The target is an S24 family peptidase from an uncultured Bacteroides species. Its binding site consists mostly of strands, which offer backbone hydrogen bonds and hydrophobic side chains, bordered by loops that carry several charged residues.

Target sequence: MIEVTGDSMIPKFYPGDIIACSIINHSRYIEWNKCHLIATIDRGMLVKRIMPETDKDCLTAVSDNKEYPPFDIPKDEITGMARIVGVIHIE

The starting design is a 66-residue minibinder: DHFTISKNLSDAEIKRRMRVAYHAFRRHIRREYGPGSENDLIFAFLASPDTPRMKRIMAEMLAEEQ

Modelled complex:
Amino acid sequence: MIEVTGDSMIPKFYPGDIIACSIINHSRYIEWNKCHLIATIDRGMLVKRIMPETDKDCLTAVSDNKEYPPFDIPKDEITGMARIVGVIHIE
Amino acid sequence: DHFTISKNLSDAEIKRRMRVAYHAFRRHIRREYGPGSENDLIFAFLASPDTPRMKRIMAEMLAEEQ
């Protein structure tokens, strides 16, 4: 079980939500334009859509919150990834 | 898959609803990625004051499923 902080995915995910993910192992490819949980060395755990990169050494992370611009994450900063498949909203 | 659980329910009722969601997520993963893939399921908690309670209930549910 993993805790995530930050509001970069509002309005899609809210504080208190429980995000169900499927871990991406070596045998699976990253799915474009899908929400992922991304483990990073320096930025902690992120919830972002992954879009086609313009730099082969990076992945482009896109927030569903329009106030957060897209940015590139160096692939060597990424320590793990999981595809988000569902949510339990606690209200 | 999208589930909503009221934090005002008892821990036992919350656990029961978490169990329903857990099995639905496993079926979704198996359907999308094939047999055995349901074992790759993990949960991430977006921090809130209720998170410690919800993590405990989920941990109990998962232990019971093993």
């Amino acid at each position: 079980m993993i805790e995530v902080t930050g509001d970069s995915m509002i309005p899609k995910f809210y504080p208190g939500d429980i995000i169900a993910c499927s871990i991406i192992n070596h045998s699976r490819y990253i799915e474009w334009n899908k929400c992922h949980l991304i483990a990073t060395i320096d930025r902690g755990m992120l919830v972002k859509r992954i879009m086609p990169e313009t730099d082969k050494d990076c992945l482009t992370a896109v927030s569903d919150n329009k106030e957060y611009p897209p940015f590139d994450i160096p692939k060597d900063e990424i320590t793990g990834m999981a595809r988000i498949v569902g949510v339990i909203h606690i209200e | 898959d999208h589930f909503t659980i009221s934090k005002n329910l008892s821990d036992a009722e919350i656990k029961r609803r978490m169990r329903v969601a857990y099995h639905a997520f496993r079926r979704h993963i198996r359907r999308e990625y094939g047999p055995g893939s349901e074992n790759d399921l993990i949960f991430a908690f977006l921090a809130s004051p209720d998170t410690p309670r919800m993590k405990r209930i989920m941990a109990e549910m998962l232990a019971e499923e093993q």

The binder's first strand pairs with target V87 to E91, and its second runs along target G16 to I23, also meeting I2 and V4. Its first helix lies over target A20, S22, V85 and I88, while its second reaches M1, E3, I18 and I90. All structures and binding outcomes here are computed predictions, and none comes from an assay. Each mutant is made from and compared with the reference, the best design so far. Swaps always name binder residues.

## Mutant 1: T4I

T4I leaves the modelled interaction about the same. On the first strand, threonine rests against target E91, and the more hydrophobic isoleucine reaches H89 as well. The extra contact brings no clear benefit, so the starting design remains the reference.

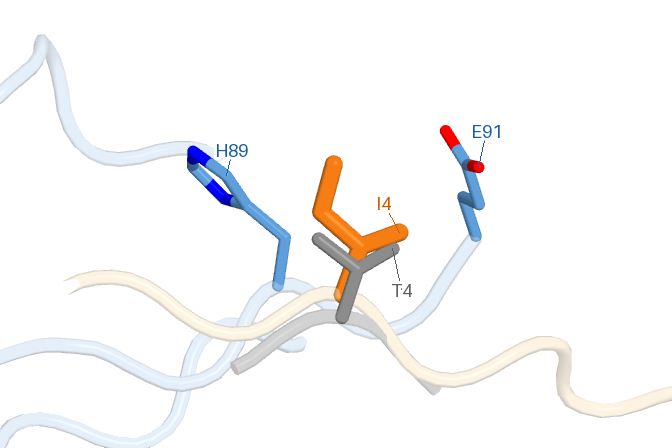
T4I beside target H89 and E91, with the old side chain gray, the new one orange and target residues blue. Throughout, dashed lines are the polar contacts of just the one model drawn; some don't hold up in repeat predictions, and the text doesn't count them.

## Mutant 2: I29L, I42F, L46Q

With I29L, I42F and L46Q, the modelled interaction hardly changes. In the first helix, leucine covers target S22 and V85 as isoleucine did. On the second strand, binder F42 adds target I2, L37 and A82, while binder Q46 gives up hydrophobic F13 and I19 for P15 and a hydrogen bond to the G6 backbone. Gains and losses may cancel, and no swap is kept.

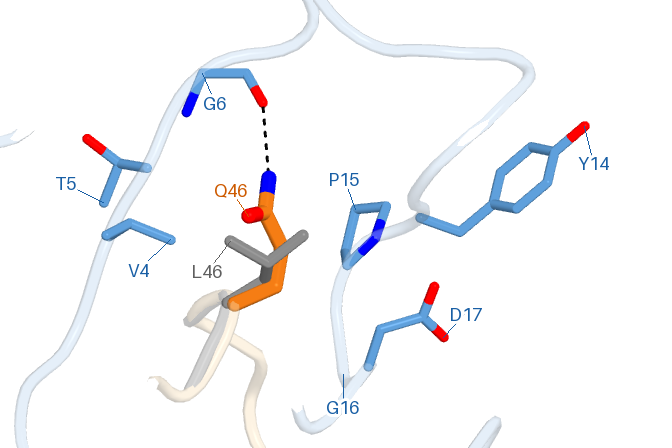
L46Q among target V4, T5, G6 and Y14 to D17.

## Mutant 3: F3S, D40Y, M54L

Combining F3S, D40Y and M54L makes the modelled interaction far weaker. In the reference, binder F3 pairs with target V87 and H89 and covers I88, loop residue D40 bonds to target I23 and N25, and second-helix M54 meets target I90. The binder shifts, and none of the replacements holds a steady contact. Losing the phenyl ring may loosen the first strand, but no swap is tested alone. All are dropped.

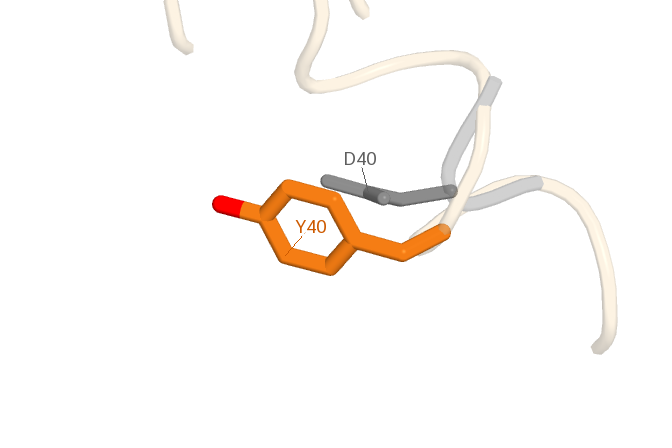
D40Y, with the reference binder laid onto the mutant's pose.

## Mutant 4: D40N, I42F, F45N

The modelled interaction holds level with D40N, I42F and F45N. Binder N40 keeps the backbone bond to target I23 but loses the bond to N25, and binder F42 again reaches target L37 and A82. On the second strand, N45 gives up packing against target M1 and I18 and backbone bonds to I2 and V4. The added packing at 42 may compensate. The reference stands.

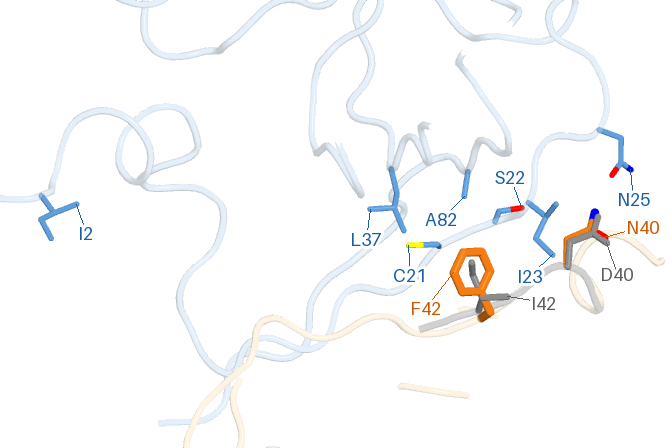
I42F and D40N with target I2, C21 to I23, N25, L37 and A82.

## Mutant 5: F25M, I29P, K55F

F25M, I29P and K55F have little net effect on the modelled interaction and are not kept. In the first helix, methionine covers target A20, G86 and I88 as phenylalanine did, while proline loses hold of S22 and V85. In the second helix, F55 trades a salt bridge with target E3 for contact with I2. Methionine appears to be an adequate hydrophobic substitute at 25.

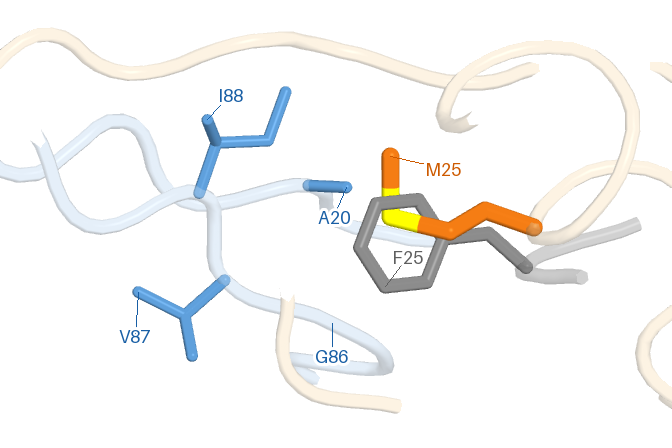
F25M against target A20, G86, V87 and I88.

## Mutant 6: Y33H

After Y33H, the modelled interaction is about as strong as before. The first-helix tyrosine lies against target R28 and E31 and hydrogen-bonds to E31 and R83, whereas histidine keeps only the R28 contact. In this setting a smaller polar ring seems sufficient without those bonds. The reference keeps tyrosine.

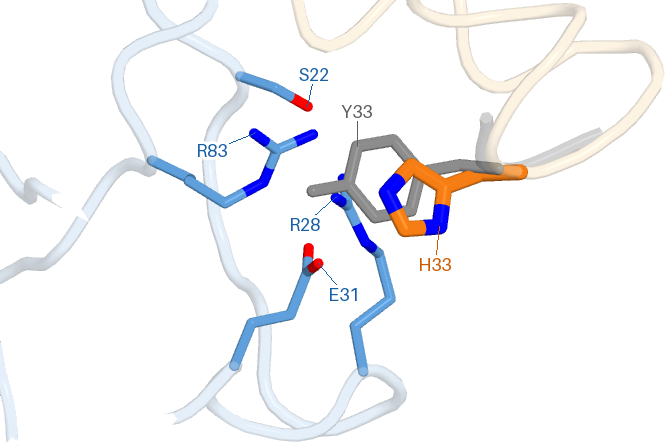
Y33H near target S22, R28, E31 and R83.

## Mutant 7: F3Y, L41M, L46E

Together, F3Y, L41M and L46E leave the modelled interaction essentially unchanged. Binder Y3 preserves the strand pairing and the contact with target I88, suggesting that either ring fits. On the second strand, M41 only grazes target A20, where leucine packed. Binder E46 loses target V4, F13 and I19 but retains backbone bonds to G16 and D17, which may explain the tolerance. None is carried forward.

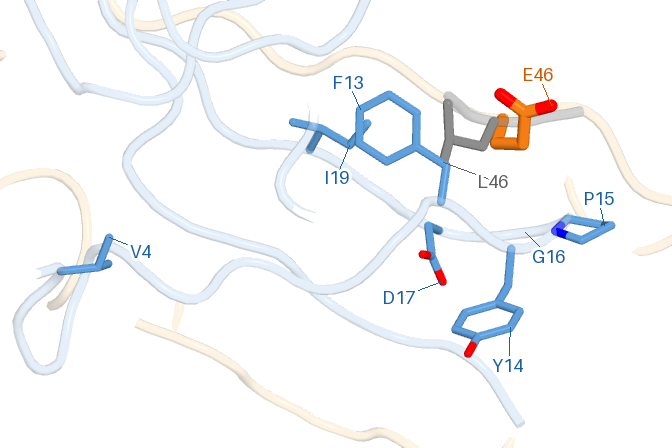
L46E with target V4, F13 to D17 and I19.

## Mutant 8: K7R

K7R makes the modelled interaction neither stronger nor weaker. In the loop after the first strand, arginine keeps lysine's contacts with target E91 and adds packing against I90 and a hydrogen bond to its backbone. The contacts do not explain the lack of gain, and lysine stays.

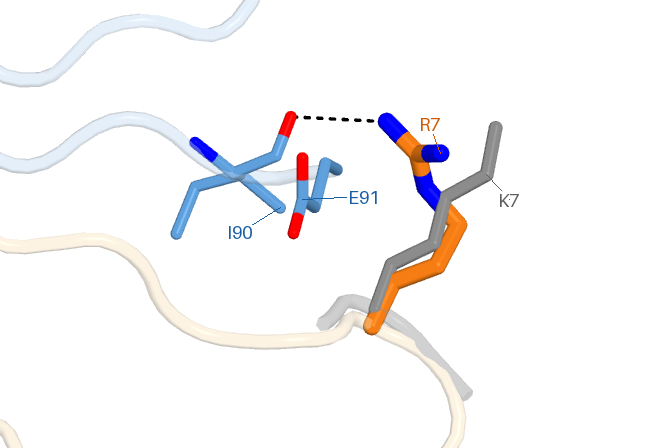
K7R beside target I90 and E91.

## Mutant 9: D40E, A44G, K55L

The modelled interaction stays much the same with D40E, A44G and K55L. Binder E40 and second-strand G44 keep their backbone bonds to target I23 and I19, respectively, since these use main-chain atoms. Binder L55 still touches target M1 but cannot form the E3 salt bridge, which again looks dispensable. The reference is unchanged.

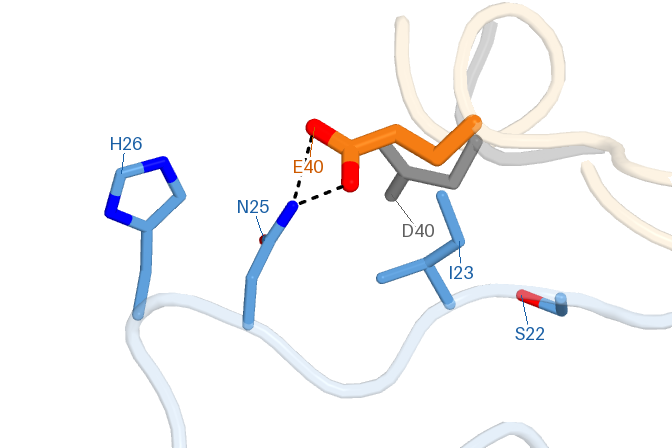
D40E near target S22, I23, N25 and H26.

## Mutant 10: T4V, S48G, K55M

T4V, S48G and K55M make no clear difference to the modelled interaction. Valine, like isoleucine earlier, adds target H89. Loop residue G48 and helix residue M55 only brush target P15 and M1, where their predecessors packed, and the E3 salt bridge goes. These contacts seem to contribute little, and the swaps are set aside.

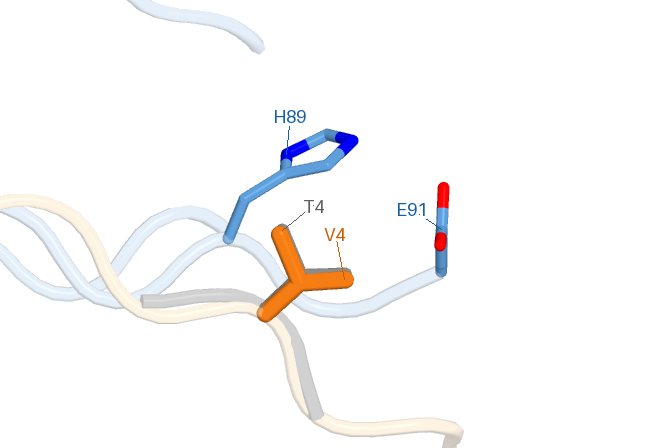
T4V beside target H89 and E91.

## Mutant 11: S6D, H28R, A44V

With S6D, H28R and A44V, the modelled interaction remains on a par with the reference. First-strand position 6 scarcely meets target E91 either way. Binder V44 adds hydrophobic contact with target I2, V4 and L37. First-helix R28 keeps histidine's contact with target V85 and bonds to its backbone, but brings positive charge near target R83, possibly offsetting the gains. Nothing is kept.

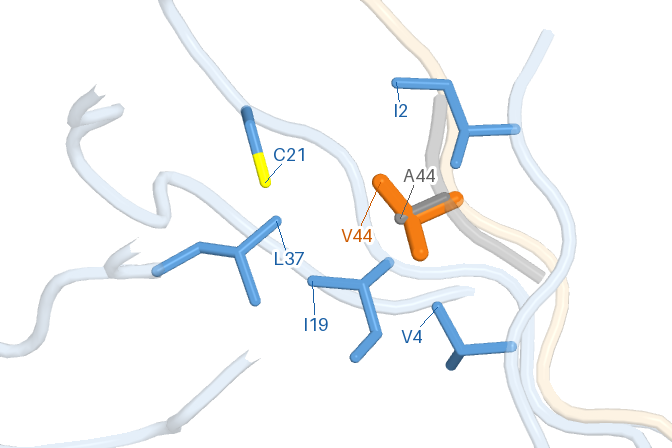
A44V among target I2, V4, I19, C21 and L37.

## Mutant 12: F25Y, F43M, L46F

The modelled interaction gets stronger with F25Y, F43M and L46F. Binder Y25 retains the ring's packing against target A20, G86 and I88, and its hydroxyl adds a hydrogen bond to the V87 backbone. Second-strand M43 still covers target I18 and A20 but loses a backbone bond to I2.

Binder F46 keeps its strand pairing and its contacts with target F13 and Y14, while exchanging V4, D17 and I19 for E3, M9 and V47. A larger ring plausibly suits this partly aromatic patch, though the gain cannot be assigned to one swap. All three enter the new reference.

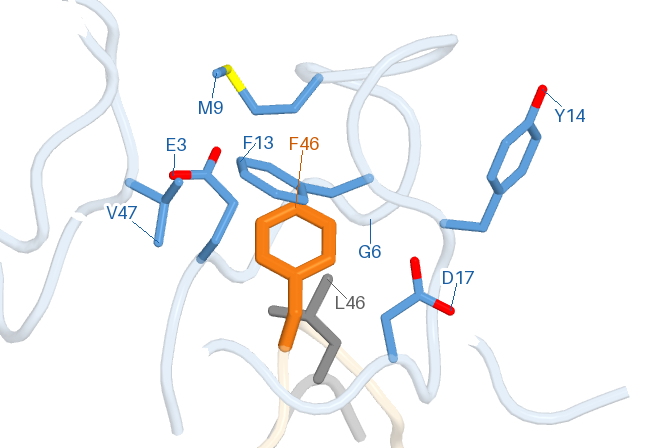
L46F among target E3, G6, M9, F13, Y14, D17 and V47.

## Mutant 13: T4F, Y25N, F45A

T4F, Y25N and F45A make the modelled interaction much weaker and are discarded. No reliable pose emerges, so the new contacts are unknown. In the reference, binder T4 meets target E91, Y25 covers target A20, G86 and I88, and F45 covers target I18. Removing two rings from hydrophobic surfaces is a plausible cause, although mutant 4 tolerates losing the one at 45.

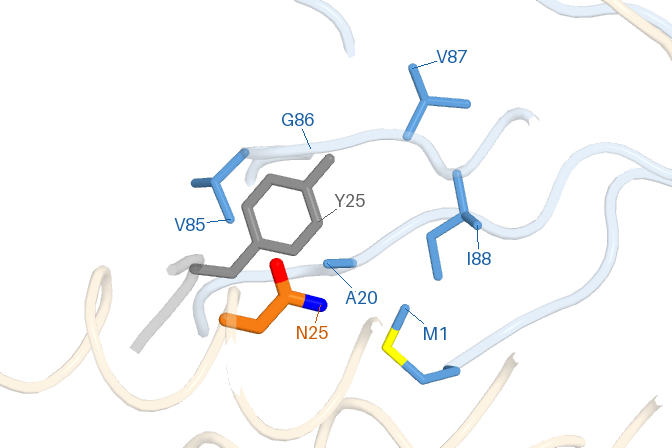
Y25N with target M1, A20 and V85 to I88.

## Mutant 14: D1W, Y25E, D40L

Under D1W, Y25E and D40L, the modelled interaction gets weaker. At the binder's tip, tryptophan firms up a glancing contact with target G86 and V87, and binder L40 keeps the contacts with target I23. Binder E25 touches target A20 and V85 but loses G86, I88 and the V87 hydrogen bond, and nearby helix packing thins. A charge on this nonpolar surface is a likely cost, though it is not isolated. The reference stands.

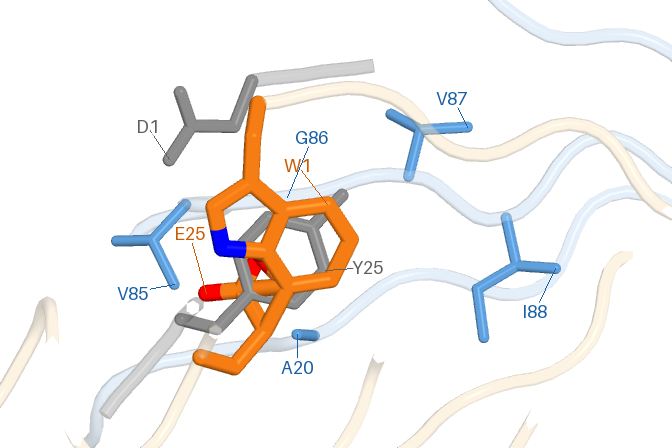
Y25E and D1W with target A20 and V85 to I88.

## Mutant 15: I29N

I29N alone makes the modelled interaction stronger. Isoleucine lay against target S22 and V85, whereas asparagine hydrogen-bonds to S22. The amide probably gives the serine a polar partner that isoleucine, leucine and proline side chains cannot. The gain comes even though binder Y25 loses target I88, and binder E32 and Y33 lose their bonds to target R83. This mutant becomes the reference.

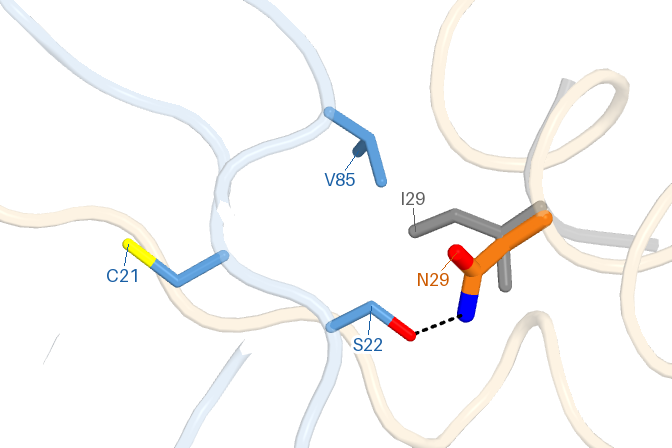
I29N beside target C21, S22 and V85.

## Mutant 16: Y33M

With Y33M, the modelled interaction becomes far weaker. Tyrosine rested on target R28 and hydrogen-bonded to E31, but with methionine the binder cannot be placed reliably. Since histidine is tolerated in mutant 6, this charged patch may favor a polar ring over a flexible nonpolar chain, though that comparison uses an earlier reference. Tyrosine stays.

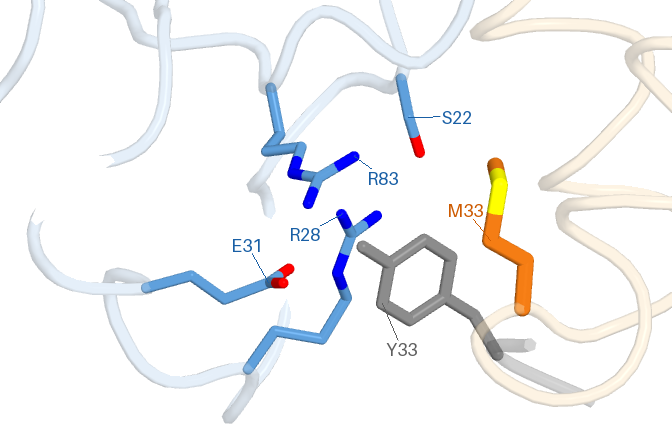
Y33M laid onto the reference pose, with target S22, R28, E31 and R83.

## Mutant 17: Y25W, D40E, I42T

Y25W, D40E and I42T leave the modelled interaction roughly where it was. Tryptophan lacks tyrosine's hydrogen bond but adds packing against target V87 and I88. Binder E40 gains a bond to target N25, while T42 keeps its backbone pairing and loses packing against target C21 and I23. The changes may balance, and none is adopted.

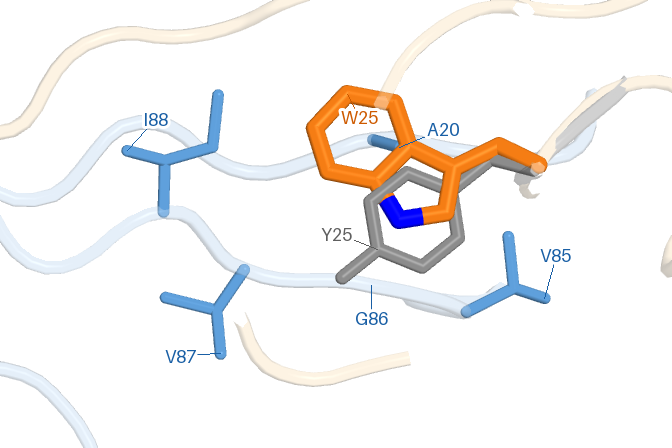
Y25W against target A20 and V85 to I88.

## The overall best and what the predictions favor

The best design is mutant 15, which carries F25Y, I29N, F43M and L46F. Its modelled interaction is far stronger than the starting design's, and its interface is predicted with confidence.

Final sequence: DHFTISKNLSDAEIKRRMRVAYHAYRRHNRREYGPGSENDLIMAFFASPDTPRMKRIMAEMLAEEQ

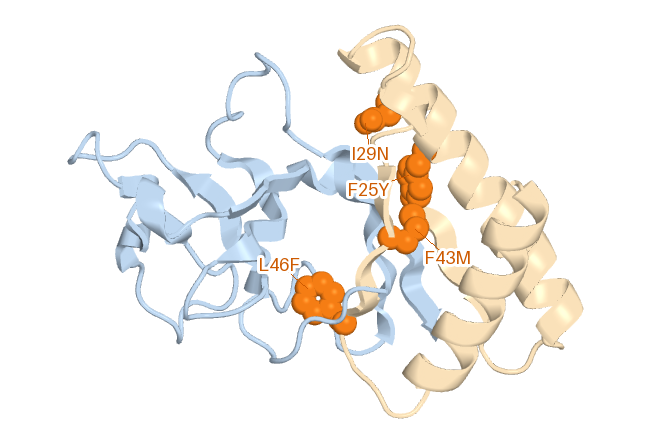
The whole final complex, with the target pale blue, the binder pale orange and side chains that differ from the start as orange spheres.

The predictions favor a binder that pairs along two target strands, with binder positions 3 to 7 against target V87 to E91 and binder positions 40 to 46 against target G16 to I23. Phenylalanine or tyrosine at binder position 3 covers target I88. Methionine at 43 and phenylalanine at 46 fit the hydrophobic surface beside the second strand, although their benefit is seen only together with F25Y, and 46 also tolerates polar residues.

On the binder's first helix, the predictions favor a large, mostly nonpolar side chain at 25, where tyrosine can also bond to the target backbone. They favor asparagine at 29 as a partner for target S22, and a polar ring at 33 beside target R28 and E31. Extra contacts at binder positions 4, 7, 42 and 44 bring no clear predicted gain, and the salt bridge from 55 appears optional.

The clearest thing to avoid is methionine at binder position 33. Serine at 3 and asparagine or glutamate at 25 are also suspect, as are bulky hydrophobic residues at 40, though each appears only alongside other swaps in mutants predicted to bind more weakly.